What is the target here? It is a PepSY domain-containing protein from Lactobacillaceae, and the sequence below may be only one domain of it.

Target sequence: MGNLATVTPAETMKLVSLFRKNGFRGEYASIAHCETGGEDYTVVMVDAKTSVKGLFHASLADHTIQFQHVITN

Where does the binder sit on it? It is an antibody Fv, a heavy-chain and a light-chain variable domain, and it covers a surface built mostly from strands. Target F24, F56, I65 and F67 give that surface a greasy character, while target D47, D62, Q66, Q68 and H69 add charge and polarity. Residues are numbered sequentially along each chain, not by an antibody scheme.

Starting heavy and light chains: VH: QVQLQQPGAELVKPGASVKLSCKASGYSFKYSDMNWVKQRPGQGLEWIGNVHIYDGTINYNEKFKNKATLTVDTSSSTAYMQLSSLTSDDSAFYYCVRTYNVGMYYWGQGTLVTVSA VL: EIVMTQAAPSVPVTPGESVSISCRSSKSLLGYFGLTLLNWFLQRPGQSPQLLIYRVSKRASGVPDRFSGSGSETAFTLRTSRVEAEDVGVYYCMQSVQFPYTFGSGTKLELK

Computed backbone of the complex, before any changes:
């Protein structure tokens, strides 16, 4: 498998805007394309108060955010 | 278009088991949670548990951990709940409920399970 | 577990009135990442529940703007203005902050 495409600054801005519009608060530890690319993304946020990391899947095409789980590792 | 297809009814005898299905379509099954909810006729709602389909994690309400077994088949986009050792207290509607955005839920039509001697 | 309390089991209304339905939680529903995971569902007669409001105040797709939600960490209100016949049913609040997820006992909205 070749390298996955890097998330562009424009994509990052759209994703951050989507999360902020939906009221999420925290820092973005990583943003990456999902396994197959496209407009689906894996986003890791860090909660400002607790430093807990959360894994999210997001779609710019569908304007959706799905919380997956807390990252314990 | 999102759909969660559940059989309308199941008639079963006390002491038996039943396996309820929930066939999903119209969304990325792998990246959602699937929940199950019990509602006795004319009564309130109880969360049974869920499956985080991406990594297979299962969370049970302690009240149901010895009653319900949750599984998924990702190849058919189908979630299952098996109810064991059925009694009249298990007679209820059982809904599958997709989490499709943070804090957002889509409900199946429900299966009415009737436990009758 | 978090207990969700809906003190009113039913609310009779006249079409066109505004109505508020209350829900309280035994613990704060503030979650990680600024999330307050309090939802409202409507179960119309003979139907499965449907999402009306998520995250306290956000309307689900297709929900009329006469529905609104508000609240704090432990006290929440669903309001509907200009009640219509199709608004008849049982309204449930639910928390999804911690397992087990829990529902309020429901508030039945009835037309006079």
């Amino acid at each position: 498998m070749g390298n996955l495409a890097t998330v562009t600054p424009a994509e990052t801005m759209k994703l951050v805007s989507l999360f902020r519009k939906n009221g999420f608060r925290g820092e973005y530890a990583s943003i990456a394309h999902c396994e197959t690319g496209g407009e689906d993304y894996t986003v890791v946020m860090v909660d400002a108060k607790t430093s807990v990391k959360g894994l999210f899947h997001a779609s710019l095409a569908d304007h959706t955010i799905q919380f997956q789980h807390v990252i314990t590792n | 278009q999102v759909q969660l297809q559940q059989p309308g009814a199941e008639l079963v005898k006390p002491g038996a088991s039943v396996k309820l299905s929930c066939k999903a379509s119209g969304y990325s099954f792998k990246y959602s949670d699937m929940n199950w909810v019990k509602q006795r006729p004319g009564q309130g709602l109880e969360w049974i548990g869920n499956v985080h389909i991406y990594d297979g994690t299962i969370n049970y309400n302690e009240k149901f951990k010895n009653k319900a077994t949750l599984t998924v088949d990702t190849s058919s986009s189908t979630a299952y709940m098996q109810l064991s050792s059925l009694t009249s207290d298990d007679s209820a509607f059982y809904y599958c409920v997709r989490t499709y955005n943070v804090g957002m839920y889509y409900w199946g039509q429900g299966t009415l399970v009737t436990v009758s001697a | 577990e978090i207990v969700m309390t809906q003190a009113a089991p039913s609310v009779p209304v006249t079409p066109g009135e505004s109505v508020s339905i209350s829900c309280r939680s035994s613990k704060s529903l503030l979650g990680y990442f600024g999330l307050t995971l309090l939802n409202w569902f409507l179960q119309r007669p003979g139907q499965s529940p449907q999402l009306l409001i998520y995250r306290v105040s956000k309307r689900a797709s297709g929900v009329p703007d006469r529905f609104s939600g508000s609240g704090s960490e432990t006290a929440f209100t669903l309001r509907t203005s200009r009640v219509e016949a199709e608004d008849v049913g049982v309204y449930y609040c639910m928390q999804s902050v911690q397992f087990p997820y829990t529902f309020g006992s429901g508030t039945k909205l009835e037309l006079k």

What holds the starting design in place? In the heavy chain, Y31 packs against target H57, H52 contacts target Q68 and H69, and N101 and V102 reach the strand around target I65. In the light chain, Y32 and F33 cover the area around target D47, L35 touches target F24, and R55 bonds to the backbone of target N22.

How are the mutants judged? Every structure is computed, and every verdict on binding comes from computed interface scores, not from experiments. Each mutant is compared with the parent, the best design so far.

Give me a call on heavy-chain N101→R/light-chain V56→I: keep, cut, or indifferent? Indifferent; predicted binding is flat, and the parent stays. Heavy-chain N101, in CDR-H3, packs on target T64 and its side chain bonds to the backbone of target I65. Arginine gives that up for slight contact with target I65 and Q66. Light-chain position 56, in CDR-L2, has no steady contact before or after. Light-chain F33 gains packing on target V52, which perhaps offsets part of the loss.

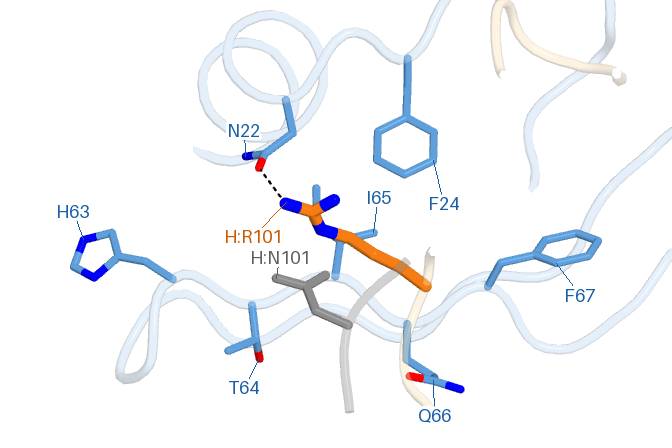
Heavy-chain N101→R, with the old side chain in gray, the new one in orange, and target residues including T64, I65 and Q66 in blue. Dashes in these pictures mark polar contacts in a single prediction; the discussion ignores those that don't recur across predictions.

Is the heavy-chain N101→D/light-chain F33→Y mutant worse at binding the target than the parent? Yes, it is predicted to be worse, and the parent stays. Light-chain F33, in CDR-L1, packs on target M45, V46, D47, G54 and F56, and its backbone bonds with target R25 and D47. The predicted complex is too uncertain to show what either new residue does. Tyrosine adds a polar hydroxyl to a largely greasy contact, and aspartate brings a negative charge, so either may contribute; the pair cannot be separated.

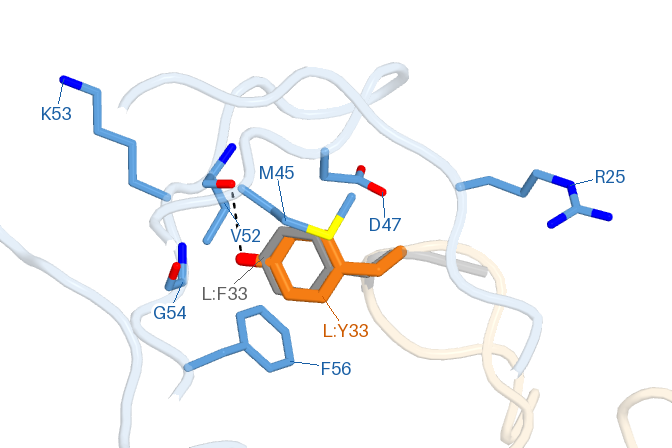
Light-chain F33→Y beside target residues including R25, M45, D47 and F56.

I hope you don't mind my asking, but does heavy-chain Y54→W/V102→I reduce how well the binder holds onto the target? No, the predicted hold is unaffected, and the parent stays. Y54, in CDR-H2, only grazes target H57 and Q68; tryptophan packs on target T42, L55 and Q68 and bonds to Q68. In CDR-H3, isoleucine at 102 keeps its packing on target F24, Q66 and F67 and its backbone pairing with I65, but no longer packs on F56 or I65. Valine and isoleucine are both greasy and similar in size, which probably explains why that swap is tolerated. The extra tryptophan contacts bring no predicted gain.

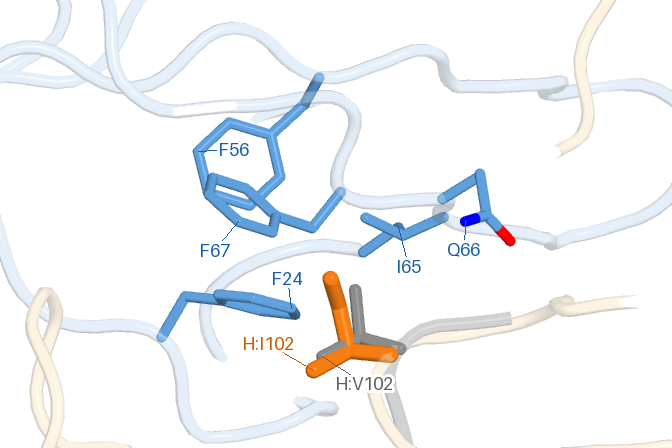
Heavy-chain V102→I beside target F24, F56, I65, Q66 and F67.

Give me a call on heavy-chain N101→Y: keep, cut, or indifferent? Cut; predicted binding worsens, and the parent stays. This substitution stands alone, so the drop belongs to it. Asparagine's contacts with target T64 and I65 are clear in the parent, but the mutant's predicted complex is too unsure to show what replaces them. A bulky aromatic ring may simply fit poorly here.

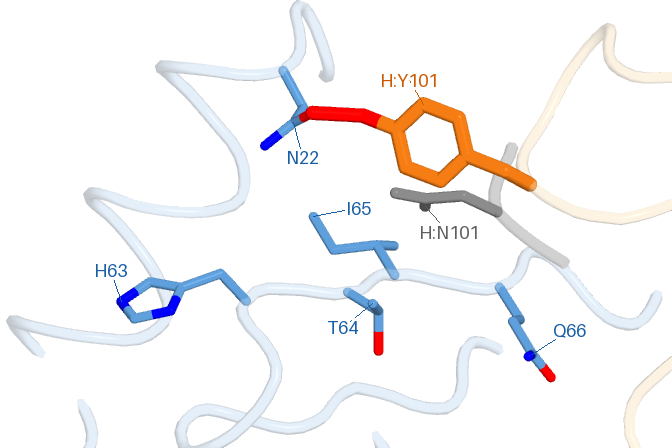
Heavy-chain N101→Y beside target residues including N22, T64, I65 and Q66.

Is the light-chain G31→F mutant worse at binding the target than the parent? No, it is predicted to be far better, and it becomes the new parent. Glycine 31, in CDR-L1, has no side chain to offer and no steady contact with the target. Phenylalanine packs on target F67, and heavy-chain S32 gains a hydrogen bond to target Q66. The likely reason is that one greasy aromatic ring now covers another.

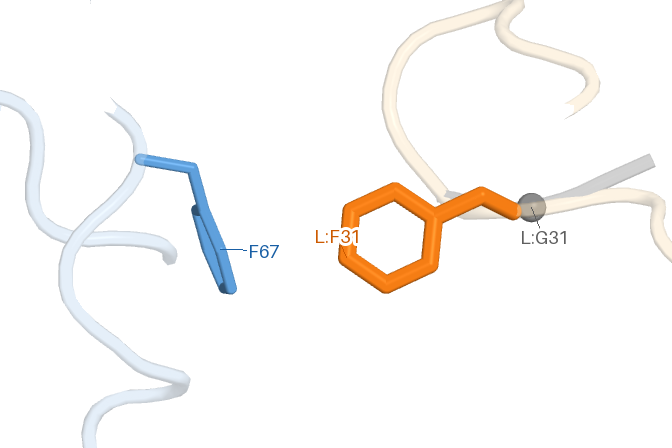
Light-chain G31→F beside target F67.

I hope you don't mind my asking, but does heavy-chain Y54→P/D55→G reduce how well the binder holds onto the target? No, the predicted hold is unaffected, and the parent stays. Both residues sit in CDR-H2. Position 54 touches target Q68 only lightly with either side chain. D55 bonds to target H69, and glycine, with no side chain, loses that bond. Heavy-chain H52 also loses its bond to the backbone of target Q68. Since the ranking hardly moves, these polar contacts seem to carry little weight.

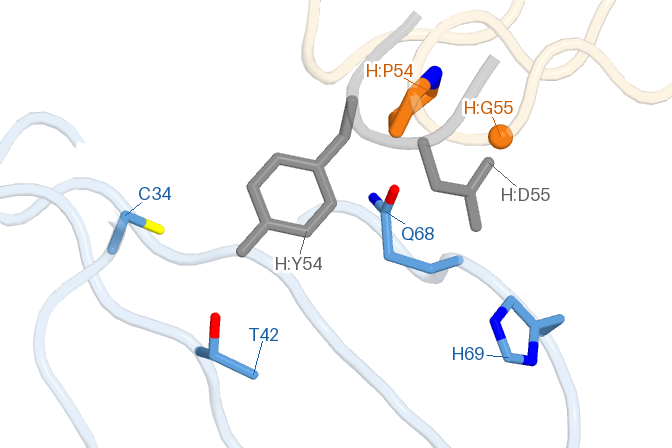
Heavy-chain Y54→P/D55→G beside target C34, T42, Q68 and H69.

Give me a call on light-chain F31→T: keep, cut, or indifferent? Cut; predicted binding worsens by a large margin, and the parent keeps its phenylalanine. The ring at 31 packs on target F67, whereas threonine makes no steady contact. Threonine is smaller, more polar and not aromatic, so it probably cannot replace what the ring provides. With no other substitution present, the loss belongs to this position.

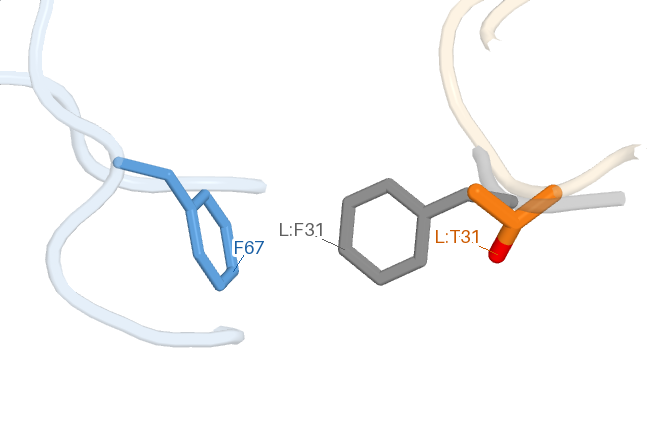
Light-chain F31→T beside target F67.

Is the heavy-chain N101→V/light-chain G34→Y mutant worse at binding the target than the parent? Yes, it is predicted to be worse, and the parent stays. Valine at 101 loses the packing on target T64 and the side-chain bond to I65, though its backbone pairs with I65. Tyrosine at light-chain 34, in CDR-L1, packs on target R25, where glycine makes only light contact. Elsewhere, heavy-chain S28 gains a bond to target D62, while heavy-chain K30 loses a salt bridge with target E35 and H52 loses its bond to the backbone of Q68. The contacts do not show which substitution is to blame.

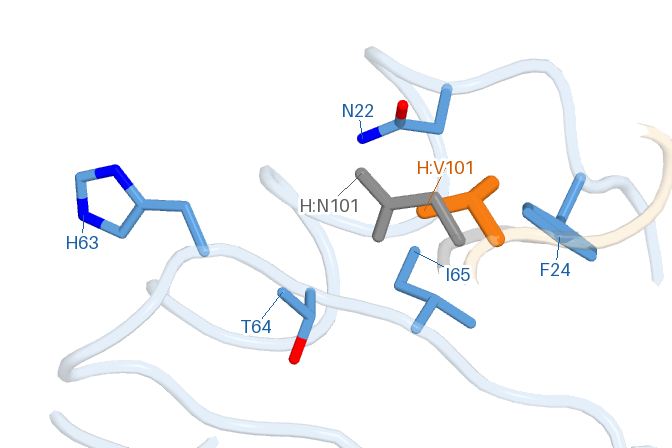
Heavy-chain N101→V beside target residues including N22, F24, T64 and I65.

I hope you don't mind my asking, but does heavy-chain D55→Y/T99→N reduce how well the binder holds onto the target? No, the predicted hold becomes firmer, and both substitutions pass into the new parent. D55 offers a single bond to target H69; tyrosine packs on target L55, Q68 and H69. Position 99, in CDR-H3, makes only light contact with target Q66 either way. Two bonds are lost: heavy-chain S32 to target Q66, and the V102 backbone pairing with I65. Tyrosine's larger surface probably helps, though the pair is tested together.

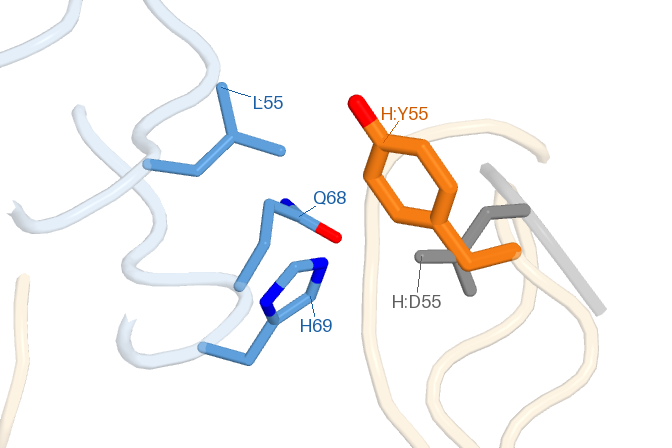
Heavy-chain D55→Y beside target L55, Q68 and H69.

Give me a call on heavy-chain Y100→L/light-chain V97→L: keep, cut, or indifferent? Keep; predicted binding improves, and both substitutions join the new parent. Heavy-chain Y100, in CDR-H3, lightly touches target T64, I65 and Q66, while leucine packs on Q66. Light-chain position 97, in CDR-L3, has no steady contact before or after. Heavy-chain Y27 gains packing on target D62, while H52 loses packing on Q68 and Y55 loses its contact with L55. The compact, greasy leucine may suit this spot better, but the gain cannot be assigned to it alone.

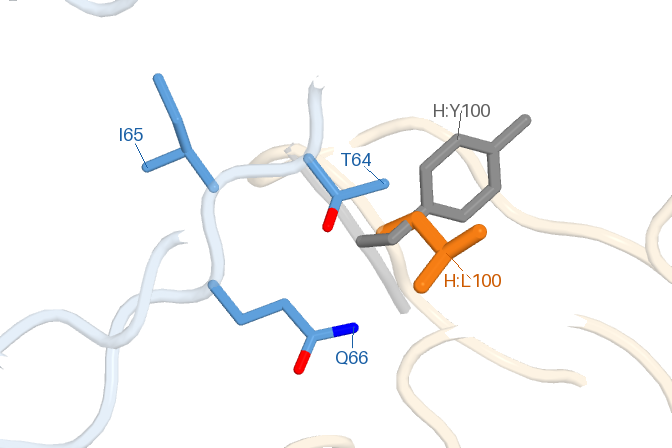
Heavy-chain Y100→L beside target T64, I65 and Q66.

Is the heavy-chain N99→T/V102→N mutant worse at binding the target than the parent? Yes, it is predicted to be worse, and the parent stays. Position 99 still only brushes target Q66. V102 packs on target F24 and F67; asparagine loses F24, keeps F67, and adds packing on Q66 and hydrogen bonds to Q66 and F67. More bonds do not rescue the ranking, perhaps because a polar side chain is a poor match for two phenylalanines. The paired substitution leaves some doubt.

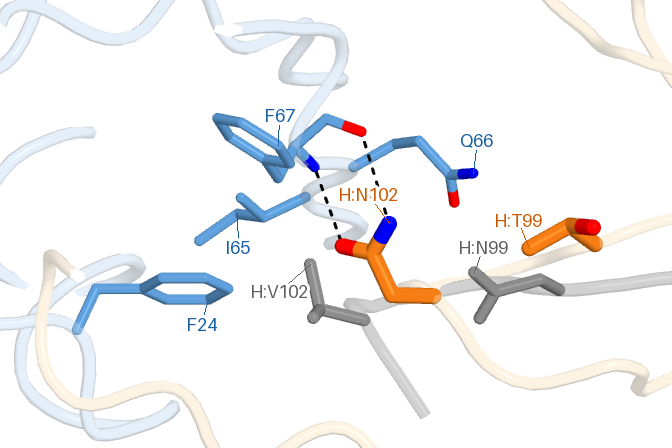
Heavy-chain N99→T/V102→N beside target F24, I65, Q66 and F67.

I hope you don't mind my asking, but does heavy-chain S28→T/light-chain F99→D reduce how well the binder holds onto the target? No, the predicted hold is unaffected, and the parent stays. S28, in CDR-H1, lightly touches target D62, T64 and Q66; threonine forms a hydrogen bond to D62. Light-chain position 99, in CDR-L3, has no steady contact with either residue. Heavy-chain L100 loses its packing on Q66, while Y31 and Y54 pick up contacts with target D40 and H57. These shifts may roughly cancel.

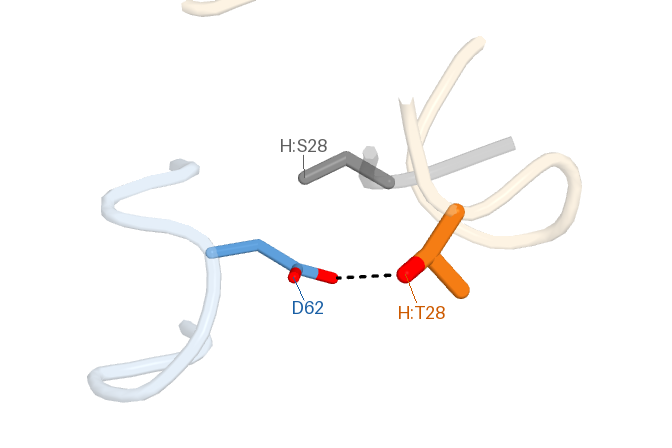
Heavy-chain S28→T beside target D62, with the old binder laid onto the new pose.

Give me a call on heavy-chain N101→M: keep, cut, or indifferent? Indifferent; predicted binding is flat, and the parent stays. Asparagine packs on target T64 and bonds with I65 through both backbone and side chain. Methionine gives up those bonds and packs on target N22, T64 and I65, while heavy-chain Y55 gains a bond to H69. Greasy contact seems to make up for the lost polar contact, without surpassing it.

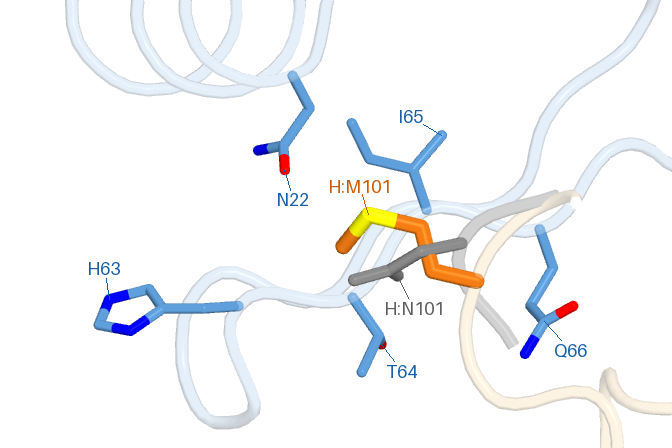
Heavy-chain N101→M beside target residues including N22, T64, I65 and Q66.

Is the heavy-chain S28→T/light-chain K58→N mutant worse at binding the target than the parent? No, it is predicted to be equivalent, and the parent stays. Threonine at 28 again bonds to target D62. Light-chain K58, in CDR-L2, lightly touches target K21, N22 and G23, and the shorter asparagine has no steady contact. The lysine's light touch probably matters little.

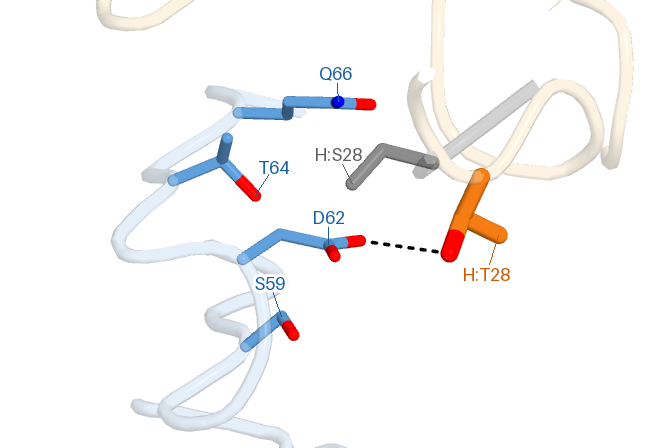
Heavy-chain S28→T beside target S59, D62, T64 and Q66.

I hope you don't mind my asking, but does light-chain F31→L/K58→R reduce how well the binder holds onto the target? Yes, the predicted hold is reduced, and the parent stays. Leucine at 31 only grazes target F67, where phenylalanine packs firmly. Arginine at 58 gains packing on target N22 and a bond to the backbone of K21. Despite those gains the ranking falls, so the missing aromatic ring is the likelier cause, though the pair does not prove it.

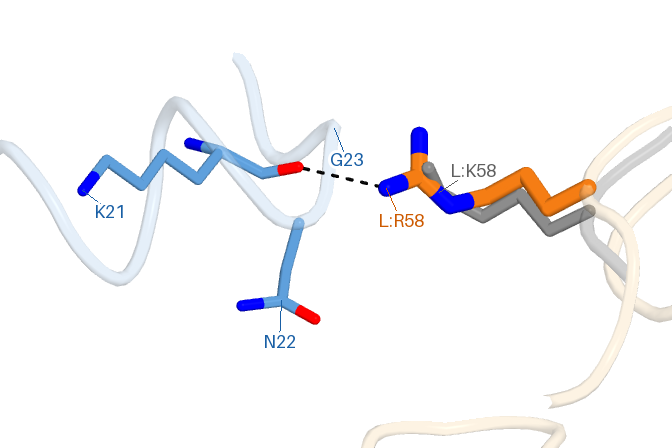
Light-chain K58→R beside target K21, N22 and G23.

Give me a call on heavy-chain N101→I: keep, cut, or indifferent? Indifferent; predicted binding is flat, and the parent stays. Isoleucine loses asparagine's bonds with target I65 but packs on target N22, F24, T64 and I65. Nearby, the backbones of heavy-chain N99 and L100 gain bonds to target Q66 and I65, while L100 loses its packing on Q66. Once more, greasy contact appears to replace polar contact at no net gain.

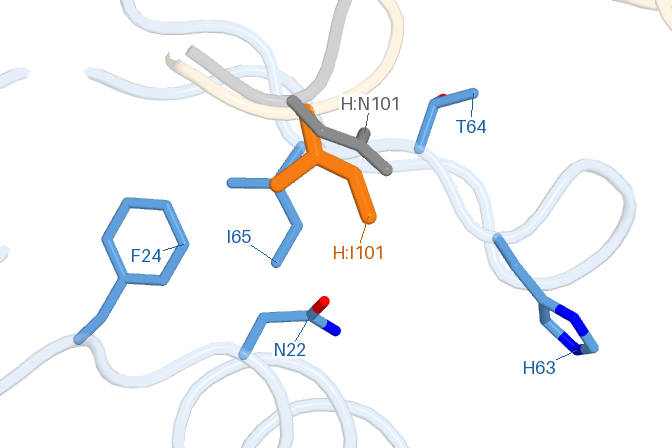
Heavy-chain N101→I beside target residues including N22, F24, T64 and I65.

Is the heavy-chain Y27→L/light-chain F33→L mutant worse at binding the target than the parent? Yes, it is predicted to be far worse, and the parent stays. Leucine at heavy-chain 27, in CDR-H1, still packs on target D62. Leucine at light-chain 33 keeps target M45, D47 and F56 but loses packing on V46 and G54 and the backbone pairing with R25. Losing the ring at 33 probably matters more, since the contact at 27 survives, but the two are not tested apart.

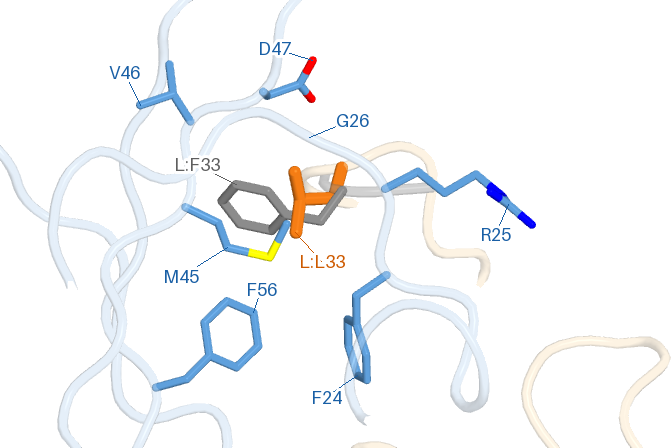
Light-chain F33→L beside target residues including R25, M45, V46, D47 and F56.

Which design comes out on top? It is the parent carrying heavy-chain D55→Y, T99→N and Y100→L with light-chain G31→F and V97→L, and it is predicted to bind far better than the starting design.

Final heavy and light chains: VH: QVQLQQPGAELVKPGASVKLSCKASGYSFKYSDMNWVKQRPGQGLEWIGNVHIYYGTINYNEKFKNKATLTVDTSSSTAYMQLSSLTSDDSAFYYCVRNLNVGMYYWGQGTLVTVSA VL: EIVMTQAAPSVPVTPGESVSISCRSSKSLLFYFGLTLLNWFLQRPGQSPQLLIYRVSKRASGVPDRFSGSGSETAFTLRTSRVEAEDVGVYYCMQSLQFPYTFGSGTKLELK

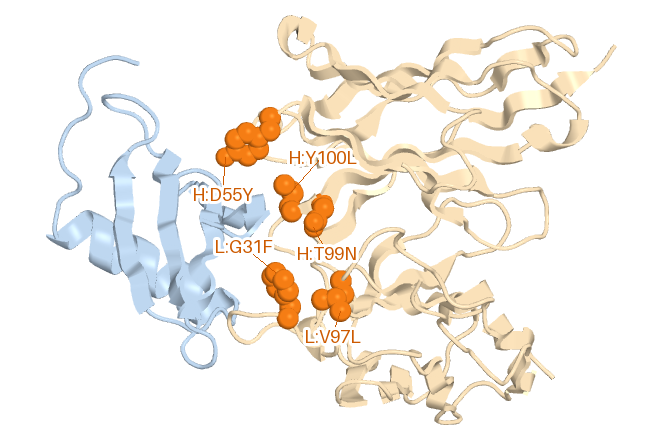
The whole final complex, with the target in pale blue, the binder in pale orange, and the side chains that differ from the start as orange spheres.

What does this target want from a binder? The predictions favor an aromatic ring at light-chain 31 above all: phenylalanine over target F67 gives a large gain, threonine undoes it, and leucine, in a paired mutant, also falls short. They also favor keeping phenylalanine at light-chain 33, against target M45, D47 and F56, though both substitutions there come with a partner.

What suits the heavy chain? At 102, a greasy valine or isoleucine suits target F24 and F67, and polar asparagine looks like a poor choice. Tyrosine at 55, over target Q68 and H69, and leucine at 100, against Q66, each arrive in improved pairs, so they are promising but not proven singly. Position 101 accepts asparagine, methionine or isoleucine about equally, and arginine in a pair, but tyrosine is best avoided there.

What is the general warning? More contacts do not guarantee a better prediction: added hydrogen bonds at heavy-chain 28 and 102 bring no gain. Here the predictions favor well-placed greasy and aromatic side chains over extra polar contacts.